Fitting an antibody to a polar helical surface

A surface rich in serine, asparagine and charged side chains is awkward to bind. Water already satisfies these groups, so an antibody must replace the hydrogen bonds it displaces while finding what nonpolar surface it can. That is the problem at this mostly helical site on cytochrome c oxidase assembly factor 6 from Lipomyces. All structures here are computed models, and all binding outcomes are predictions rather than measurements.

Target: MAKLHSSEREDTQVVTRSEREKCWIARDKYFACLDKNRIMSVANQDSSMCANERSDVDSLCRQSWVDYFIQRRERNLQIDAMKRFRTQQAYDELEARESASREELRNKFVKR

Starting antibody Fv: VH: EVQLQQSGPVLVKPGASVKISCKASGYDFTDNAMHWVRQSNGKSLEWIGRIHPFYDTASYKHNFKDKASLTVDKSSSTAYMELHSLTSEDSAVYYCARGNFDYWGQGTTLTVSS VL: QAVVTQESALTTSPGETVTLTCRSSTGAVTTSNFANWVQEKPDHLFTGLIAGTSNRLPGVPARFSGSLIGDKAALTITGAQTEDEAIYFCALAYRGLWVFGGGTKLTVL

This is the structural model for those sequences.
Amino acid sequence: MAKLHSSEREDTQVVTRSEREKCWIARDKYFACLDKNRIMSVANQDSSMCANERSDVDSLCRQSWVDYFIQRRERNLQIDAMKRFRTQQAYDELEARESASREELRNKFVKR
Amino acid sequence: EVQLQQSGPVLVKPGASVKISCKASGYDFTDNAMHWVRQSNGKSLEWIGRIHPFYDTASYKHNFKDKASLTVDKSSSTAYMELHSLTSEDSAVYYCARGNFDYWGQGTTLTVSS
Amino acid sequence: QAVVTQESALTTSPGETVTLTCRSSTGAVTTSNFANWVQEKPDHLFTGLIAGTSNRLPGVPARFSGSLIGDKAALTITGAQTEDEAIYFCALAYRGLWVFGGGTKLTVL
């Protein structure tokens, strides 16, 4: 349960299209910076990378949006990593089967 | 080379307004926010706010929302801070500082005296 | 409203390792506070040292390092030098709003 709140963003005010677009631009720049520095999880990093970009996001976006964007990015990265793992696993299984077949043929020819 | 050059010292009476400038050079002015900070009694620092030239938006510490107005002029790479309704408690040295607090202006001394 | 607290003064000797700390009144300092460290030398010469907890800014000597230690941000000077005699401020971000500590006067004798 959140015990702290911020009044910086005028939490209840209508957000204009222009304000939303600035927020999205700032978000994308922050995420590009995180990608460049290979940060997967904002909460579990050893250092605070991309401070300038993050300050822009905090200034331009509603706080609930910032939290949502970060959670969504982390989930998408986890999903992408799982897809690559399953693809690599399938490739490794195919390679092992081909290597075993090659070894079986080699052993057959080596016998008298 | 990054440089932040501030306007000169100011002596004013209570109730006045002043505008302090910070001219940036040596980097793309629109790539970085500019912070404003004041130092009272030669020791304590107070963050006043920041403005980002690209977004043209400012954020302020709550107690400075009615005291300070931050603007930028992109064509001259200059950030401005206007201070309103000055009292003797506003006497301090005022600094501009680039986004990571990495480069600071030389300071502008404001003296508010009757 | 947050208060950021630093030691008011520390004394060290050349070659010694000294650690300055930065505490938040709201709880433990985390990477979400983006701790920054700034050095003030005589005649109001301010220079950034560390941004975002541990990221050494360009041109800053390698003896300066930033970290989190327990519930605090920390600036460690490994092998202090006489020119490191200065006032050191930390700044913490709270959802894009910054608060400076009171500063630590470091004396190197």

Numbering is sequential along each chain. Antibody residues carry VH or VL, and unlabelled residues belong to the target. Each round modifies the reference, the best design so far.

Q: VH H52, in CDR-H2, only brushes D56. Does VH H52N make the association less stable?

A: No, the predicted association becomes more stable. Asparagine hydrogen-bonds to D56, probably because its amide is well placed to donate to the carboxylate, and VH F54 now rests against K29. This becomes the reference.

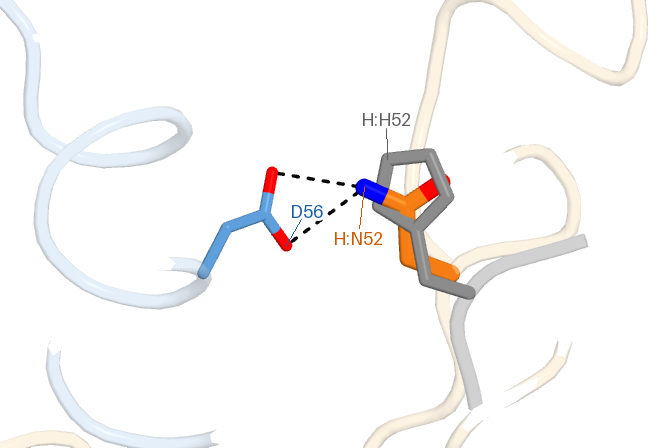
VH H52N beside D56, with the old side chain gray, the new one orange and the target blue. Throughout, dashed lines are the polar contacts of just the one model drawn; the discussion ignores those that don't recur across predictions.

Q: VH N52 bonds to D56 and VH F54 meets K29. VL R95, in CDR-L3, touches Q63 and forms a salt bridge with D67, but lies near the positive R54. Would VH N52H + VH F54Y + VL R95G leave binding unaffected?

A: No, predicted binding drops sharply. No reliable binding arrangement emerges, so contacts cannot explain the loss.

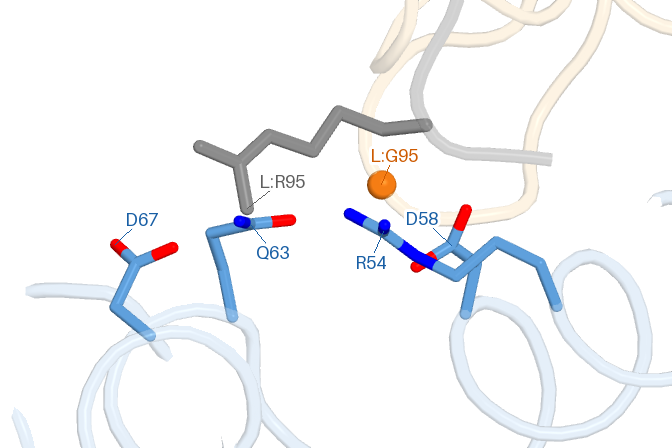
VL R95G with R54, D58, Q63 and D67.

Q: VH S59 grazes target S59, the VL G96 backbone bonds to D58, and VL W98 skims S55. Is VH S59H + VL G96S + VL W98M a tighter or looser binder than the reference?

A: Much looser, by prediction. Histidine and serine both meet target S59, serine bonds to the S7 backbone, and methionine finds no lasting partner. The antibody shifts and VH R50 loses its salt bridge to D56, a plausible cost.

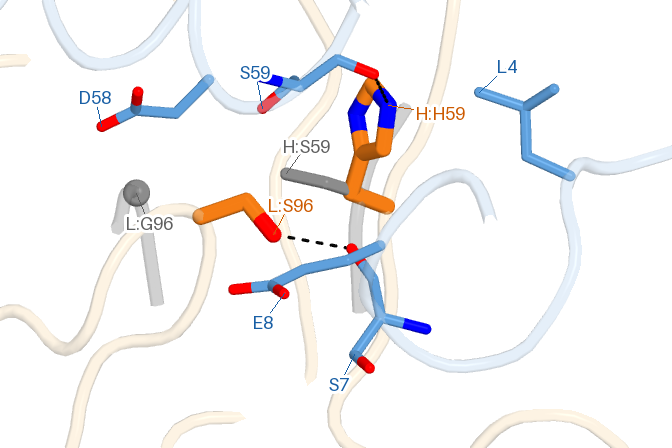
VL G96S and VH S59H near target S7, D58 and S59.

Q: VH N100, in CDR-H3, hydrogen-bonds to target N52. Is VH N100L worth synthesizing for tighter binding?

A: No, it is predicted to bind worse. Leucine lies against N52 but cannot hydrogen-bond through its side chain, and VL T31 loses hold of S47 and S48. In this setting, new bonds elsewhere apparently fail to compensate.

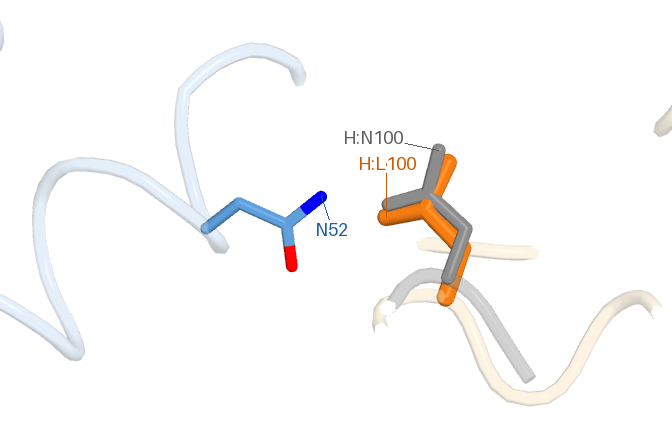
VH N100L beside target N52.

Q: VL R95 sits by Q63, D67 and R54. Does VL R95G alone destabilize the association?

A: Yes, the modelled association is less stable. Glycine merely brushes D58. Losing the D67 salt bridge and Q63 packing seems, here, to outweigh any relief from repulsion by R54.

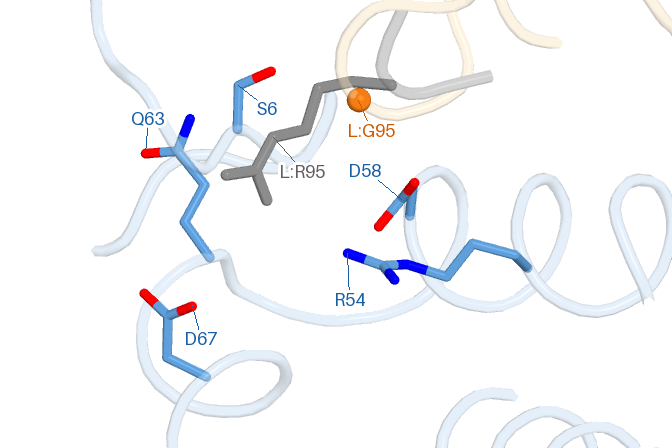
VL R95G amid R54, D58, Q63 and D67.

Q: VH R50 engages N52, S55 and D56. VH Y55 bonds to K22 through its backbone and lies across K22, I25, A26, D56 and L60. The VL G52 backbone bonds to S47 and S48. Would VH R50Y + VH Y55H + VL G52W leave binding unchanged?

A: No, computed binding falls steeply, and the antibody sits differently. The new tyrosine meets S48, histidine grazes K36 and N37, and tryptophan contacts V42, Q45 and S47. Giving up both a salt bridge and broad aromatic packing probably hurts, though no replacement is isolated.

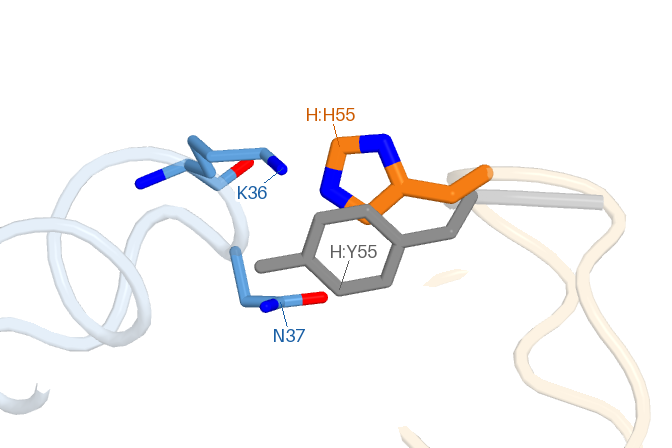
VH Y55H near K36 and N37, with the old binder laid onto the new pose.

Q: VH F54 touches K29, VH Y55 covers the patch around I25 and L60, and VL R95 pairs with D67. Does VH F54T + VH Y55F + VL R95G bind more tightly or more loosely?

A: More loosely, in the prediction. Threonine and phenylalanine preserve the packing, but the backbone bond to K22 disappears and glycine has no stable contact. The antibody shifts, and VH N100 loses its bond to N52. VL R95G, unfavorable alone, may explain some of the decline.

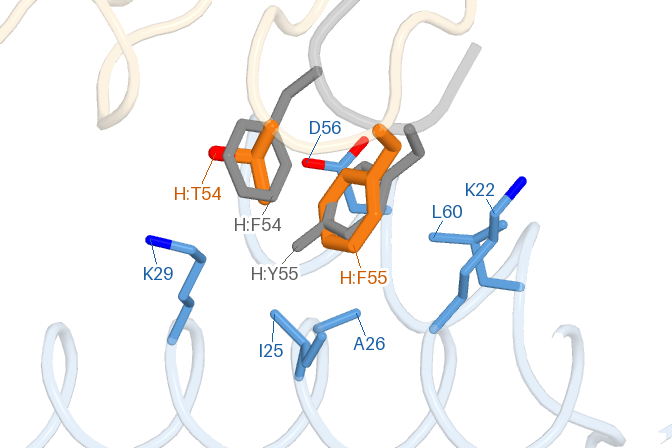
VH Y55F and VH F54T with K22, I25, A26, K29, D56 and L60.

Q: VH N52 bonds to D56, VL R95 pairs with D67, and VL F34, in CDR-L1, rests on S48, A51 and R54. Is VH N52H + VL F34I + VL R95G worth making for tighter binding?

A: Yes, predicted binding improves, and all three enter the reference. In a shifted fit, histidine bonds to D56, isoleucine meets A51, R54 and S55, and glycine skims D58 and Q63. VL T31 and VL T53 reach V42 and Q45, respectively. The histidine and glycine are each less favorable in earlier single comparisons, so the smaller isoleucine may permit a fit that suits them, but it is never tested alone.

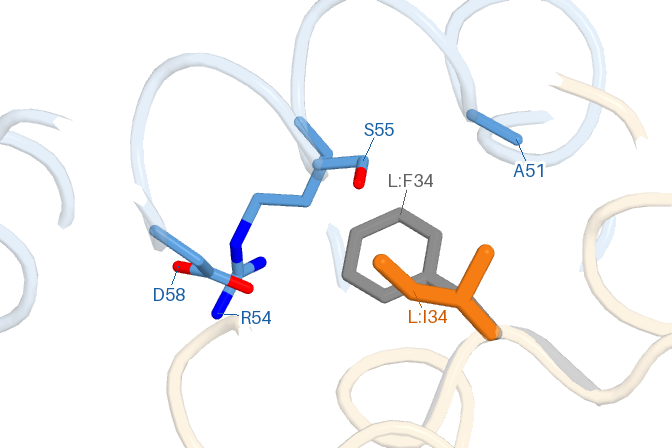
VL F34I with A51, R54, S55 and D58, with the old binder laid onto the new pose.

Q: VH N32, in CDR-H1, and VH N100 now only graze N52, while VH T57 bonds to K22 and touches L60. Does VH N32D + VH T57V + VH N100L make the complex less stable?

A: No, it is predicted to be more stable, and becomes the reference. With another shift, aspartate hydrogen-bonds to N52, valine nestles against K22 and L60, and leucine covers A51 and N52. Unlike in round four, leucine displaces no hydrogen bond, and aspartate supplies a polar partner, which may explain why it now fits.

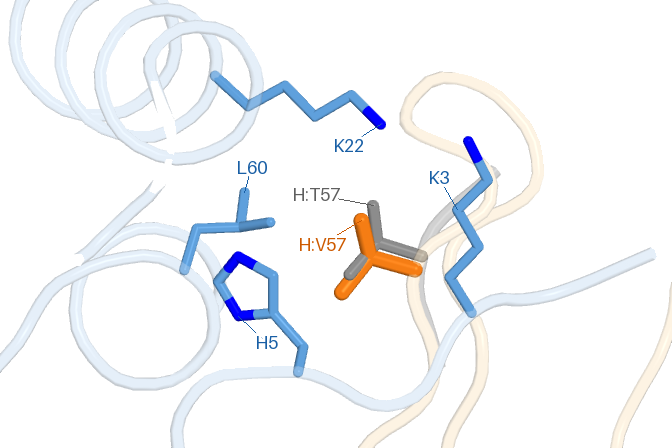
VH T57V with K3, H5, K22 and L60.

Q: VH G99 brushes N52, VL S32 skims R54 and D58, and VL I34 rests against R54 and S55. Is binding unaffected by VH G99Y + VL S32D + VL I34L?

A: No, it is expected to drop greatly. Tyrosine may crowd the space glycine leaves, but without a dependable model of the complex, that is a guess.

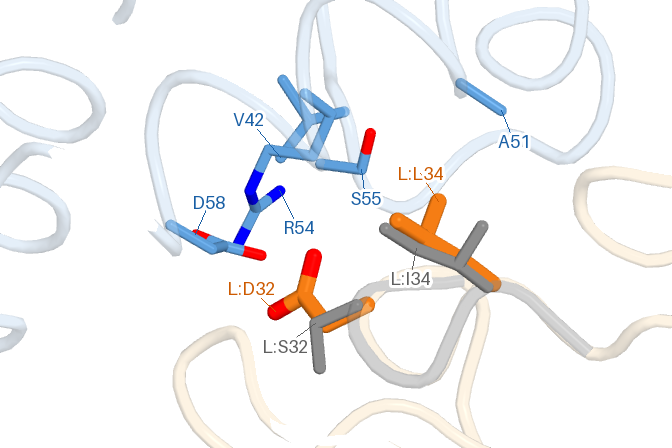
VL I34L and VL S32D near R54, S55 and D58, with the variant laid onto the earlier pose.

Q: VH A58 has no regular target partner, VH G99 lies lightly against N52, and VL L97 grazes S7. Is VH A58Y + VH G99Q + VL L97W tighter or looser?

A: Looser, as modelled. Glutamine bonds to N52 and D56, while tyrosine only brushes S6 and S7, and tryptophan E8. VH V57 loses K22, and VH S59 loses its bond to target S59. The added hydrogen bonds may not repay these losses and the cost of shedding water.

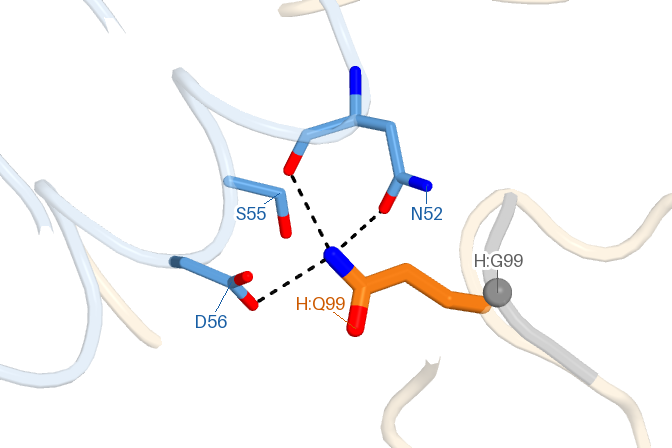
VH G99Q with N52, S55 and D56.

Q: VH V57 contacts K22 and L60, VH L100 covers A51 and N52, and VL I34 meets R54 and S55. Does VH V57Y + VH L100N + VL I34F merit synthesis?

A: No, predicted binding is far worse, and the antibody's placement is uncertain. All three aliphatic contacts change together, so disrupted packing is plausible but unconfirmed.

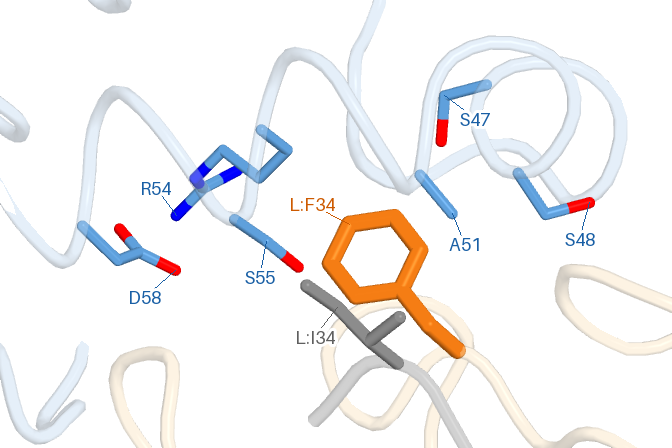
VL I34F near S48, A51, R54 and S55.

Q: VH D32 bonds to N52, VL T53 touches Q45, and VL L97 skims S7. Does VH D32N + VL T53S + VL L97Q weaken the association?

A: No, computed stability is about the same, and the reference stays. Asparagine only grazes N52, serine loses Q45, and glutamine still skims S7. A new backbone bond from framework residue VL L68 to Q45 may offset the losses.

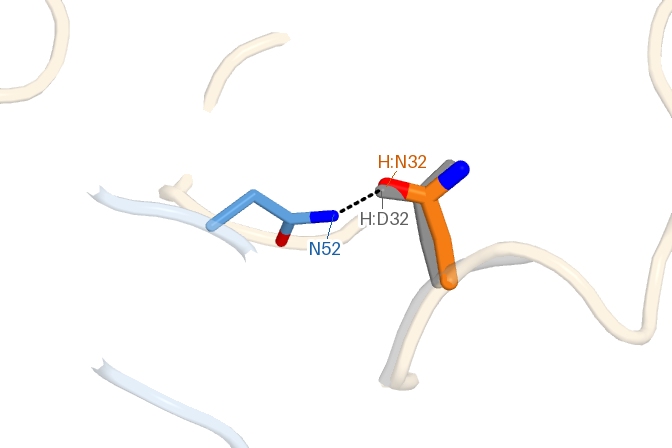
VH D32N beside target N52.

Q: VH F54 brushes I25 and K29, VH L100 lies on A51 and N52, and VL G52 grazes S48 and A51. Would VH F54Y + VH L100I + VL G52S leave binding as it is?

A: No, predicted binding falls a long way, with no trustworthy arrangement to explain why. Even conservative changes in branching or size may be too much together.

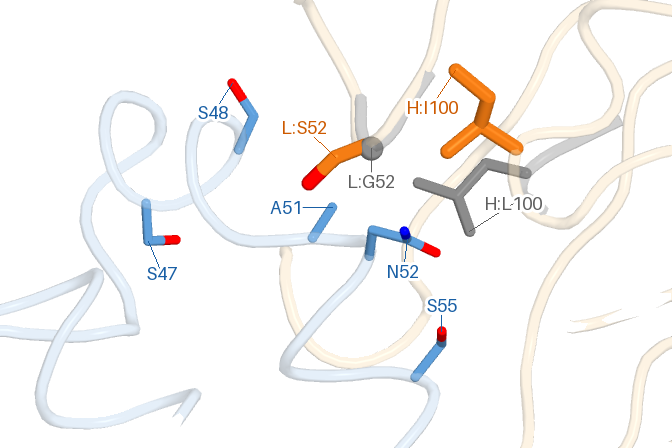
VH L100I and VL G52S near S48, A51 and N52, with the variant laid onto the earlier pose.

Q: VH A58 makes no lasting contact, VL I34 meets R54 and S55, and VL G95 skims D58 and Q63. Is VH A58L + VL I34H + VL G95Y tighter or looser than the reference?

A: Far looser, by prediction. The new rings may obstruct the fit adopted in round eight, but the modelled complex is too uncertain to tell.

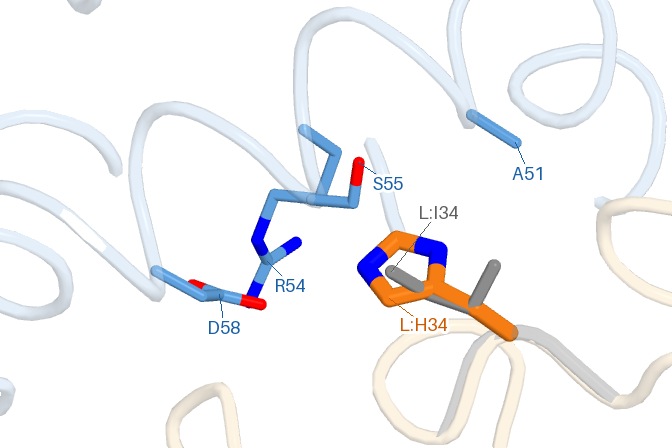
VL I34H near A51, R54, S55 and D58, with the variant laid onto the earlier pose.

The best design comes from round nine and carries VH N32D + VH T57V + VH N100L + VL F34I + VL R95G. It has a confidently modelled interface and is predicted to bind far better than the start.

Final sequence: VH: EVQLQQSGPVLVKPGASVKISCKASGYDFTDDAMHWVRQSNGKSLEWIGRIHPFYDVASYKHNFKDKASLTVDKSSSTAYMELHSLTSEDSAVYYCARGLFDYWGQGTTLTVSS VL: QAVVTQESALTTSPGETVTLTCRSSTGAVTTSNIANWVQEKPDHLFTGLIAGTSNRLPGVPARFSGSLIGDKAALTITGAQTEDEAIYFCALAYGGLWVFGGGTKLTVL

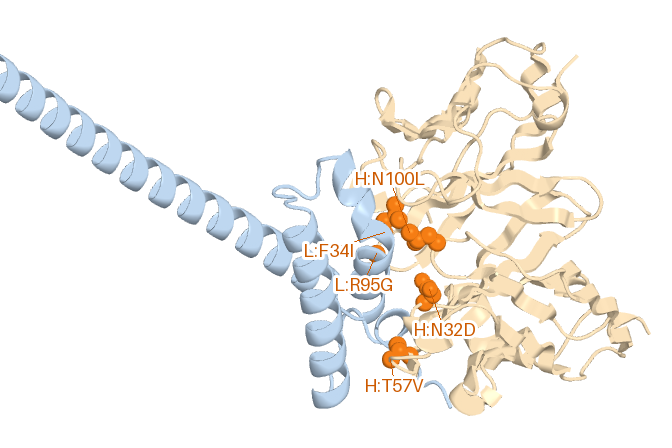
The final complex, with the target pale blue, the binder pale orange and side chains that differ from the start as orange spheres.

The predictions favor polar partners flanked by fitted nonpolar packing. D56 takes a positive charge from VH R50 and a hydrogen bond from VH position 52, either asparagine or histidine depending on the fit. Aromatic VH Y55 and compact VH V57 cover the patch around K22 and L60. Target N52 suits VH L100 with a polar neighbor at VH position 32, whose charge appears dispensable. VL I34 lies against R54 and S55, while small polar VL T31 and VL S54 bond to V42 and S48, respectively.

The predictions disfavor combinations that break the D56 salt bridge, enlarge VH G99 or VL G52, or replace VL I34, although individual blame remains uncertain. They favor VH L100 and VL G95 only alongside the accompanying replacements, since each is a setback when introduced alone.